Client: The target is an acylphosphatase-like domain-containing protein from Niabella, possibly just one domain of it.

Target sequence: MITIEISIKGAPVHAAILEQLEQKARELSITGTLTRNSDGTSVLLSSGTEADVTNYVNWFENLSRQQGFRPEVKNIAFKAFYKFSVS

Starting nanobody, numbered sequentially along the chain: QVQLAETGGGLVQPGGARTLSCAASESIVRNNVMGWYRQAPGKPRELVAEIGFFSKTKYGDSLKGRFTISRDNAANTVNLQMNNLAPEDTALYYCNARRPFRSDGPHYWGQGTQVTVSS

Predicted structure:
């Protein structure tokens, strides 16, 4: 089990994209959070097995290219979440 | 099974250019940090270039912008464009794959392809 933090910059995360993030997280057994900051950036926390997180990040890479996001990725200490939540 | 196969090596004149290609097993390129390393006789293996998620690249310090790594996730290939080659670039060049989120995880290696730059 690992947790990856992705800082999303370059473009805002709109409601339709939030739904895609949540749906894909459910499909890949990813838990975590998406938090939208007042400065227009967002932070995506993704927890799961290394394989599941890798698949989620691979999918997110394609979405980021389409949306013009400038993501920054780092590993953080594992954090357990009950589900994937948006705030 | 991770399988990596390099092509494109050979003899090159100084100042010349060459593209190395690495064919990888299905899904390997899109799911890993892919890279090129080189080893000259009697020297340690050194990083040439790597490419990861979001097309983030890193290059070895001694290359002076002469080399460019790229990938094609659909074709499962990673390429190294080498320009302005010099005799000191003579080495065995290896394709490499490593896990994207662990710096201390296992590396997977190809057999290597020889690049020889002769005057």
């Amino acid at each position: 089990m690992i947790t990856i933090e992705i800082s999303i910059k370059g473009a805002p995360v709109h409601a339709a994209i939030l739904e895609q993030l949540e749906q894909k997280a459910r499909e890949l057994s990813i838990t975590g959070t998406l938090t939208r900051n007042s400065d227009g950036t967002s932070v995506l926390l993704s927890s799961g097995t290394e394989a599941d997180v890798t698949n989620y990040v691979n999918w997110f890479e394609n979405l980021s290219r389409q949306q013009g996001f400038r993501p920054e990725v780092k590993n953080i200490a594992f954090k357990a979440f009950y589900k994937f939540s948006v705030s | 099974q991770v399988q990596l196969a390099e092509t494109g090596g050979g003899l090159v004149q100084p100042g010349g250019a060459r593209t190395l290609s690495c064919a990888a097993s299905e899904s390997i390129v899109r799911n890993n940090v892919m890279g090129w390393y080189r080893q000259a006789p009697g020297k340690p293996r050194e990083l040439v270039a790597e490419i990861g998620f979001f097309s983030k690249t890193k290059y070895g310090d001694s290359l002076k912008g002469r080399f460019t790594i790229s990938r094609d996730n659909a074709a499962n290939t990673v390429n190294l464009q080498m320009n302005n080659l010099a005799p000191e670039d003579t080495a065995l060049y290896y394709c490499n794959a490593r896990r994207p989120f662990r710096s201390d995880g296992p590396h997977y290696w190809g057999q290597g392809t020889q690049v020889t730059v002769s005057s």

Consultant: All the structures and binding effects here are computed, and none is measured.

Client: What does p.Ser55Asp do in the nanobody's CDR2?

Consultant: Ser55 only grazes the target's Glu61. The mutation is predicted to stabilize the complex, so it enters the parent sequence. Asp55 puts a negative charge near the equally negative Glu61, which would normally repel it, so this contact does not explain the gain.

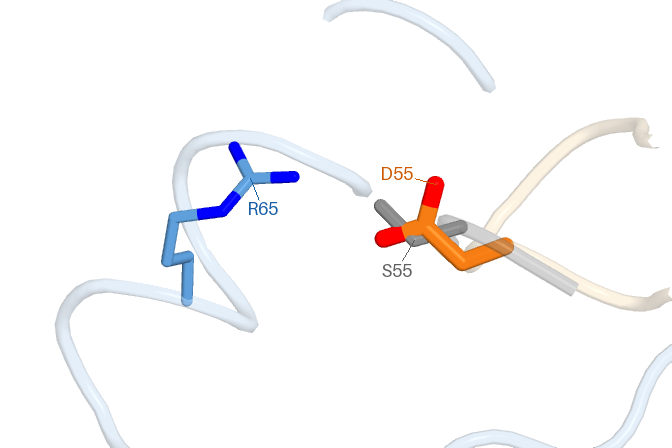
The p.Ser55Asp mutation near target Arg65, with the old side chain gray, the new one orange and target residues blue. Here and below, any dashes link polar atoms that lie close in one sampled model; the text follows the consensus of the predictions, so the two can differ.

Client: How about p.Pro100Phe in CDR3?

Consultant: Pro100 brushes the target's Thr54. Replacing it is predicted to destabilize the complex, and proline stays. The new ring lies against target strand residues Val73, Lys74 and Asn75, but the binder's Phe53 loses target Asn58 and its Phe101 loses target Val57. The added packing may come at its neighbors' expense.

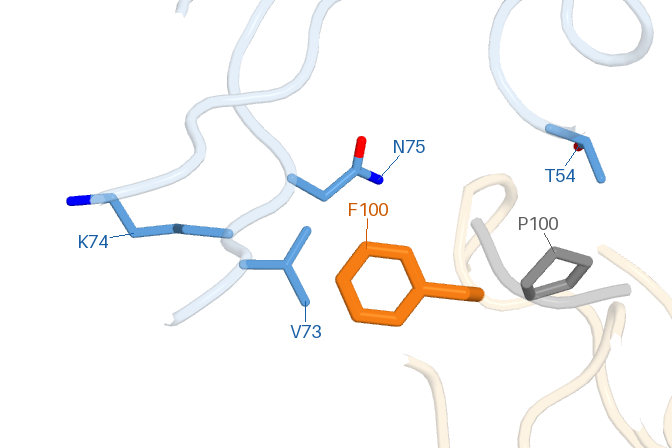
The p.Pro100Phe mutation with target Thr54, Val73, Lys74 and Asn75.

Client: What happens with p.Gly52Asn in CDR2?

Consultant: Gly52 makes only glancing contact with target Glu61. The prediction is a strongly destabilized complex, with no reliable binding pose. The loop may need glycine's small size or backbone freedom, though the contacts cannot show this.

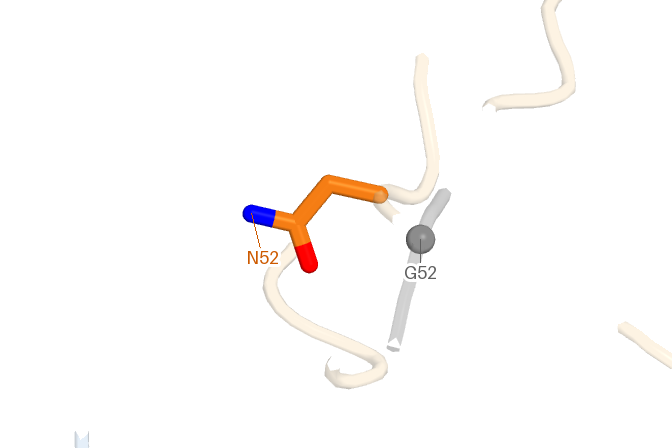
The p.Gly52Asn variant overlaid on the parent pose, with no target residue near enough to draw.

Client: And next door, p.Phe53Gly?

Consultant: Phe53 rests on Val57 and Asn58 of a target helix. Glycine is predicted to destabilize the complex severely, and the nanobody cannot be placed with confidence. Removing the ring probably uncovers Val57 and may also loosen the loop.

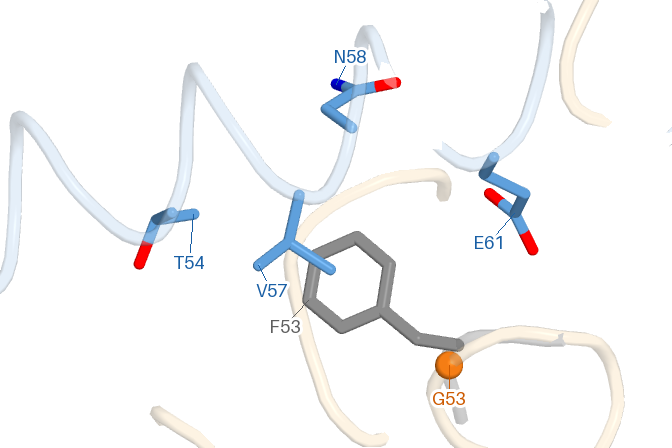
The p.Phe53Gly variant overlaid on the parent pose, with target Thr54, Val57, Asn58 and Glu61.

Client: What about p.Phe54Leu, also in CDR2?

Consultant: Phe54 nestles among the target's helical Val57, Phe60 and Glu61 and its strand residues Pro71 and Val73, while its backbone hydrogen-bonds to Glu61. A large destabilization is predicted, with no dependable pose. Leucine is hydrophobic too, but presumably cannot fill this space as a flat ring does.

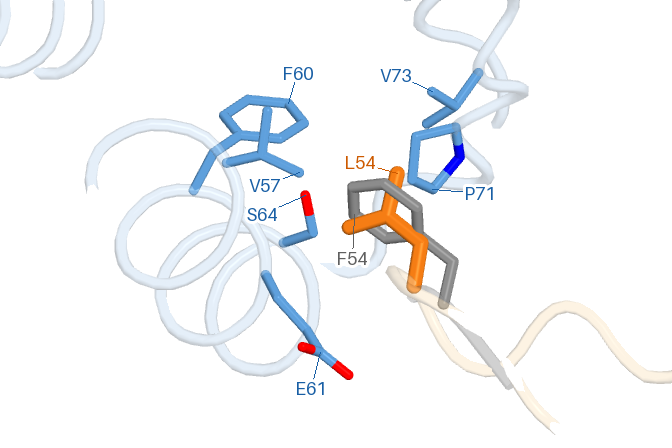
The p.Phe54Leu mutation with target Val57, Phe60, Glu61, Pro71 and Val73.

Client: Suppose p.Phe53Gly and p.Phe54Ile come together?

Consultant: These rings share target Val57, with Phe53 extending to Asn58 and Phe54 into the hollow between helix and strand. The pair is predicted to destabilize the complex greatly, leaving the binding mode unresolved. Glycine alone already does that, so isoleucine's own effect is unknown.

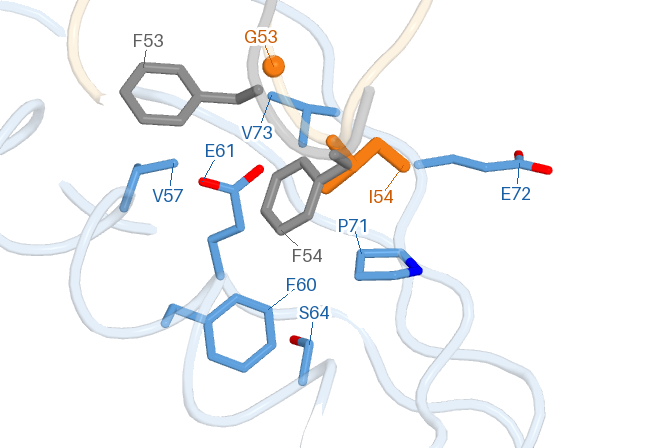
The p.Phe53Gly and p.Phe54Ile variant overlaid on the parent pose, with target Val57, Phe60, Glu61, Pro71 and Val73.

Client: What does the round with p.Ser103Ala show?

Consultant: Ser103, in CDR3, has no lasting contact with the target. Predicted stability is essentially unchanged, and the parent sequence keeps serine. Alanine makes no steady contact either, which likely explains the tolerance, although the binder's Phe101 slips off target Thr54.

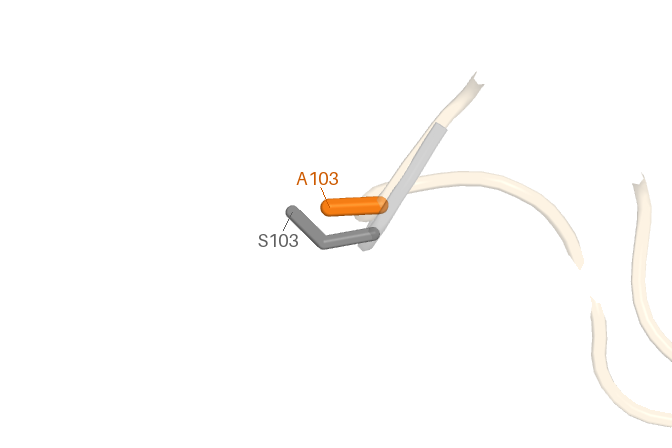
The p.Ser103Ala mutation, with no target residue near enough to draw.

Client: How does p.Phe53Tyr fare?

Consultant: It adds a hydroxyl to the ring lying on target Val57 and Asn58, and is predicted to destabilize the complex. Tyr53 keeps that packing and gains a hydrogen bond to Asn58, while the binder's Phe101 loses target Thr54. Perhaps the bond does not repay the cost of taking the hydroxyl out of water.

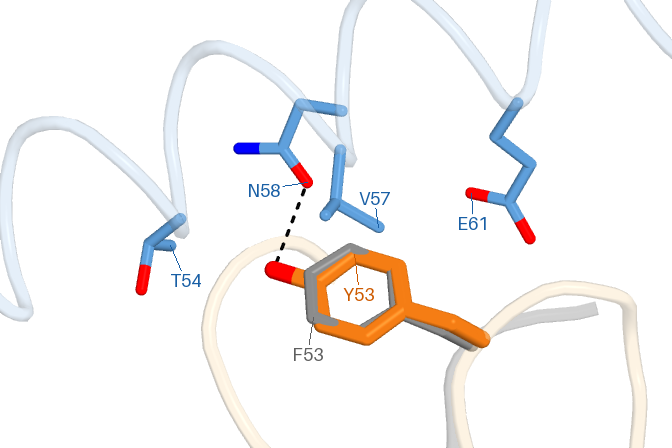
The p.Phe53Tyr mutation with target Thr54, Val57, Asn58 and Glu61.

Client: And p.Phe53Arg?

Consultant: Here the ring covering target Val57 and Asn58 gives way to a long, charged side chain. This is predicted to destabilize the complex sharply, and no convincing pose emerges. Arginine is probably a poor partner for the nonpolar valine.

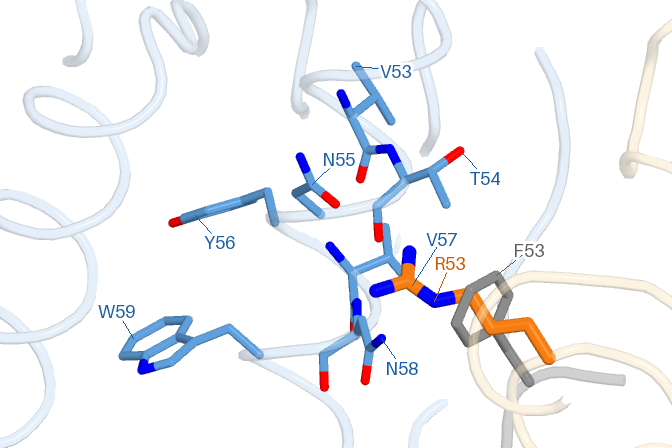
The p.Phe53Arg variant overlaid on the parent pose, with target Thr54, Val57, Asn58 and neighboring residues.

Client: In CDR1, what does p.Asn31Ser do?

Consultant: Asn31 sits against target Thr54 and hydrogen-bonds to Asn58. Serine is predicted to leave stability about where it is, and is not carried forward. It only skims those target residues, suggesting that asparagine's hydrogen bond contributes little overall.

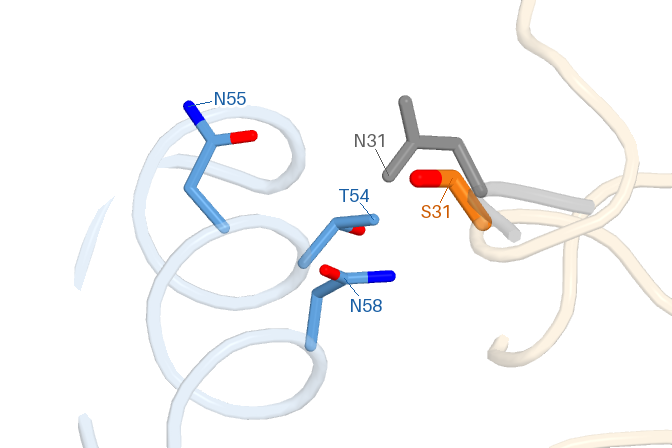
The p.Asn31Ser mutation with target Thr54, Asn55 and Asn58.

Client: What about p.Arg30Ser combined with p.Asp55Arg?

Consultant: Arg30, in CDR1, leans on target Asn58, and Asp55 lies near target Glu61. Together the mutations are predicted to destabilize the complex heavily, with no trustworthy pose. Lost packing at position 30, reversed charge at position 55, or both could be responsible; this round cannot separate them.

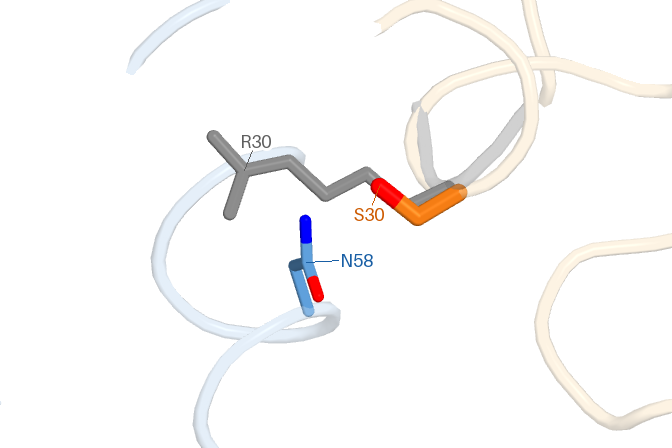
The p.Arg30Ser mutation of the double variant, overlaid on the parent pose, with target Asn58.

Client: What happens with p.Arg99Glu in CDR3?

Consultant: Arg99 lies against target Glu50 and forms a salt bridge with it. The complex is predicted to be much less stable, and its arrangement becomes uncertain. The likely cause is that an attraction between opposite charges turns into repulsion.

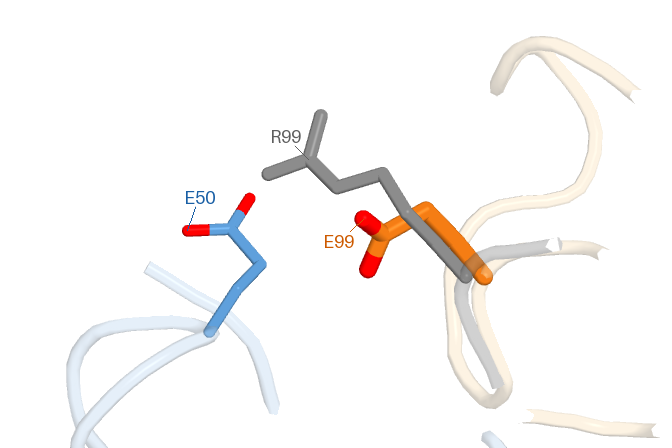
The p.Arg99Glu mutation with target Glu50.

Client: How does p.Phe53Ser compare with the parent sequence?

Consultant: It removes the ring from target Val57 and Asn58 and is predicted to destabilize the complex, though less than glycine or arginine. Ser53 just reaches target Val57 and Glu61, and the binder's Phe101 loses target Thr54. Phenylalanine seems to offer the best nonpolar cover, but the pose can survive without a ring here.

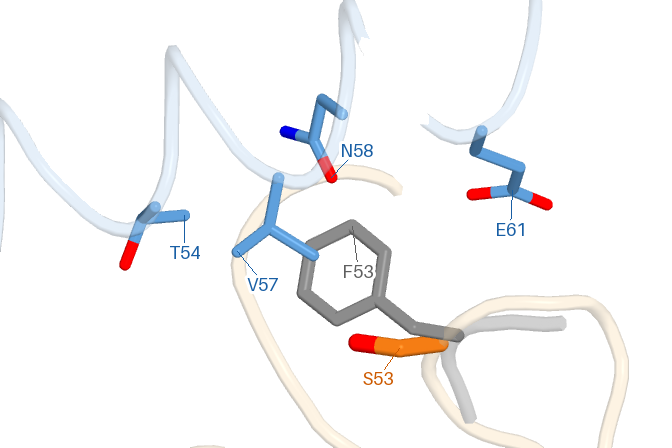
The p.Phe53Ser mutation with target Thr54, Val57, Asn58 and Glu61.

Client: And p.Phe54Tyr?

Consultant: Phe54 fills the hollow lined by target Val57, Phe60, Glu61, Pro71 and Val73. Tyrosine is predicted to destabilize the complex drastically, and no credible pose remains. The hydroxyl may be too bulky or too polar for a snug, largely hydrophobic site.

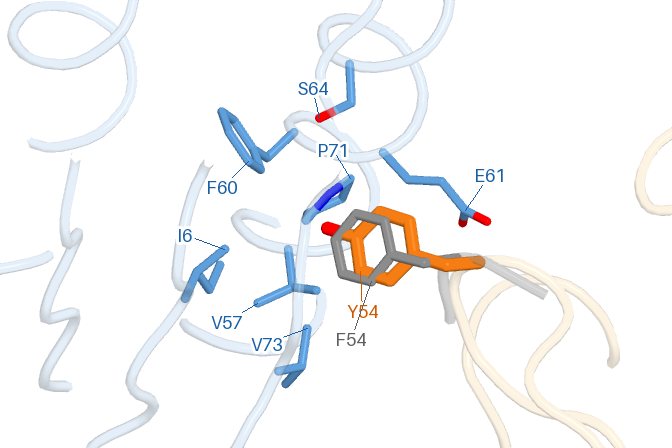
The p.Phe54Tyr mutation with target Ile6, Val57, Phe60, Glu61, Pro71 and Val73.

Client: What if p.Phe53Ala is paired with p.Phe54Leu?

Consultant: Phe53 covers target Val57 and Asn58, while Phe54 reaches in toward Phe60 and Val73. A major loss of stability is predicted, with the nanobody's placement in doubt. Leucine alone has that effect, so alanine cannot be judged separately.

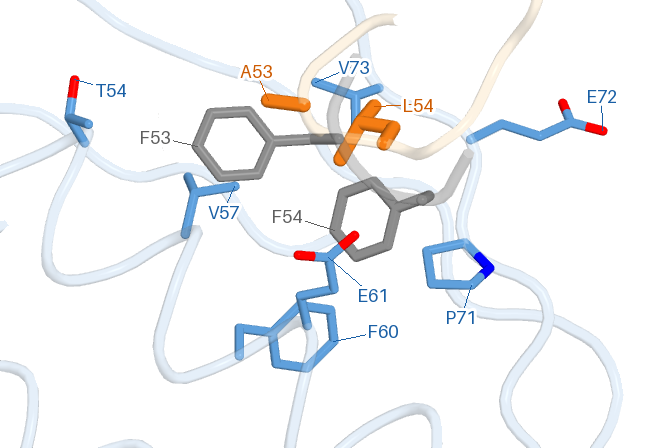
The p.Phe53Ala and p.Phe54Leu variant overlaid on the parent pose, with target Val57, Phe60, Glu61, Pro71 and Val73.

Client: What does p.Phe54His give?

Consultant: It puts a smaller, polar ring where phenylalanine meets target Val57, Phe60, Glu61, Pro71 and Val73. Histidine is predicted to destabilize the complex profoundly, again without a reliable pose. Taken with leucine and tyrosine, this suggests that the site needs phenylalanine's shape and nonpolar character together.

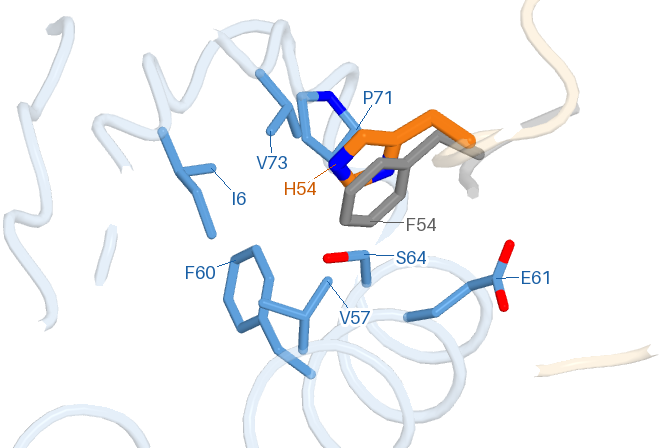
The p.Phe54His variant overlaid on the parent pose, with target Ile6, Val57, Phe60, Glu61, Pro71 and Val73.

Client: How about p.Asn31Lys?

Consultant: Asn31 touches target Thr54 and hydrogen-bonds to Asn58. Lysine is predicted to stabilize the complex and joins Asp55 in the parent sequence. It packs along target Thr54 and Asn58 and hydrogen-bonds to Asn55, so its longer reach may suit this helix. The binder's Asp55 also no longer crowds target Glu61, which could help, while its Phe101 loses target Thr54.

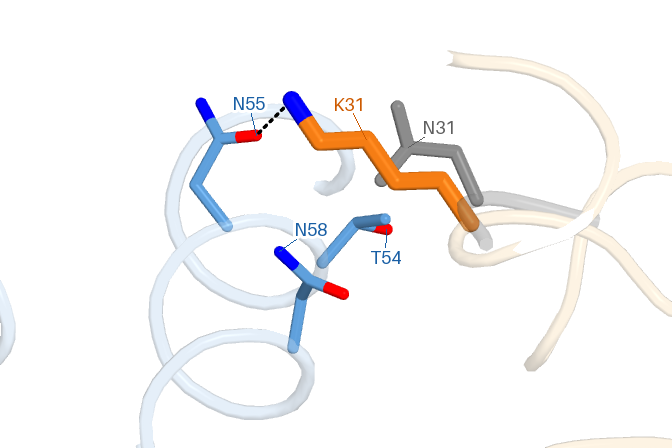
The p.Asn31Lys mutation with target Thr54, Asn55 and Asn58.

Client: What happens with p.Ile28Val and p.Pro100Phe together?

Consultant: Ile28, in CDR1, has no persistent target contact, and Pro100 lightly touches target Thr54. The combination is predicted to stabilize the complex, and both mutations are kept. Val28 stays clear of the target, while Phe100 lies on Val73, Lys74 and Asn75 and now makes a backbone hydrogen bond to Asn75.

Other binder residues adjust. Arg30 gains a hydrogen bond to target Asn55, Phe54 reaches target Ile6, and Phe101 packs against target Glu50. Meanwhile Lys31 loses target Asn55 and Asn58, and Phe53 also loses Asn58. Since p.Pro100Phe alone is predicted to destabilize the earlier parent, its effect may depend on Val28, Lys31 or both, and neither mutation in this round can take sole credit.

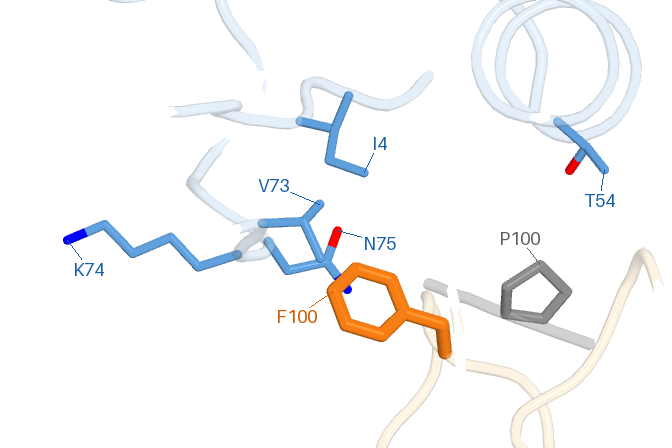
The p.Pro100Phe mutation of the double variant, with target Ile4, Thr54, Val73, Lys74 and Asn75.

Client: Which design is best overall?

Consultant: The one carrying p.Ile28Val, p.Asn31Lys, p.Ser55Asp and p.Pro100Phe. It is predicted to form a far more stable complex than the starting nanobody, with a confidently modelled interface.

Final sequence: QVQLAETGGGLVQPGGARTLSCAASESVVRKNVMGWYRQAPGKPRELVAEIGFFDKTKYGDSLKGRFTISRDNAANTVNLQMNNLAPEDTALYYCNARRFFRSDGPHYWGQGTQVTVSS

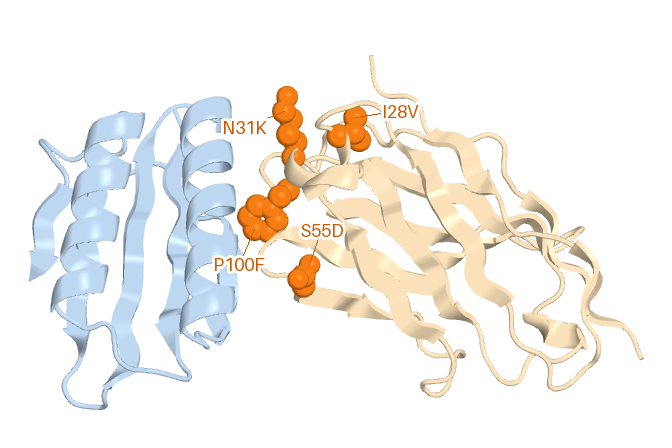
The whole final complex, with the target pale blue, the nanobody pale orange and side chains that differ from the start as orange spheres.

Client: So what does this target want from a binder?

Consultant: The predictions favor phenylalanines over the target's helix and adjoining strands. Binder Phe54 is especially exacting, fitting among target Ile6, Val57, Phe60, Pro71 and Val73, with Phe53 beside it on Val57. Binder Phe101 covers target Ile2, Ile4 and Val53, although no substitution tests it. Phe100 adds packing around target Val73, but is favored only in the design that also has Val28 and Lys31.

Around this core, the predictions favor complementary charges: binder Arg99 pairs with target Glu50, and framework Arg71 with target Glu61. In the final model, binder Asp55 forms a salt bridge with target Arg65, a possible reason for its earlier benefit. Long side chains in CDR1 suit the helix's polar surface, with binder Arg30 hydrogen-bonding to target Asn55 and Asn58, and Lys31 resting on Thr54.

The predictions argue against asparagine in place of binder Gly52, a negative charge at position 99, and small, polar or charged replacements for Phe53. At position 54, even leucine, tyrosine and histidine are disfavored. Extra contacts alone are not enough, since the predicted benefit seems to depend on how the rest of the interface accommodates them.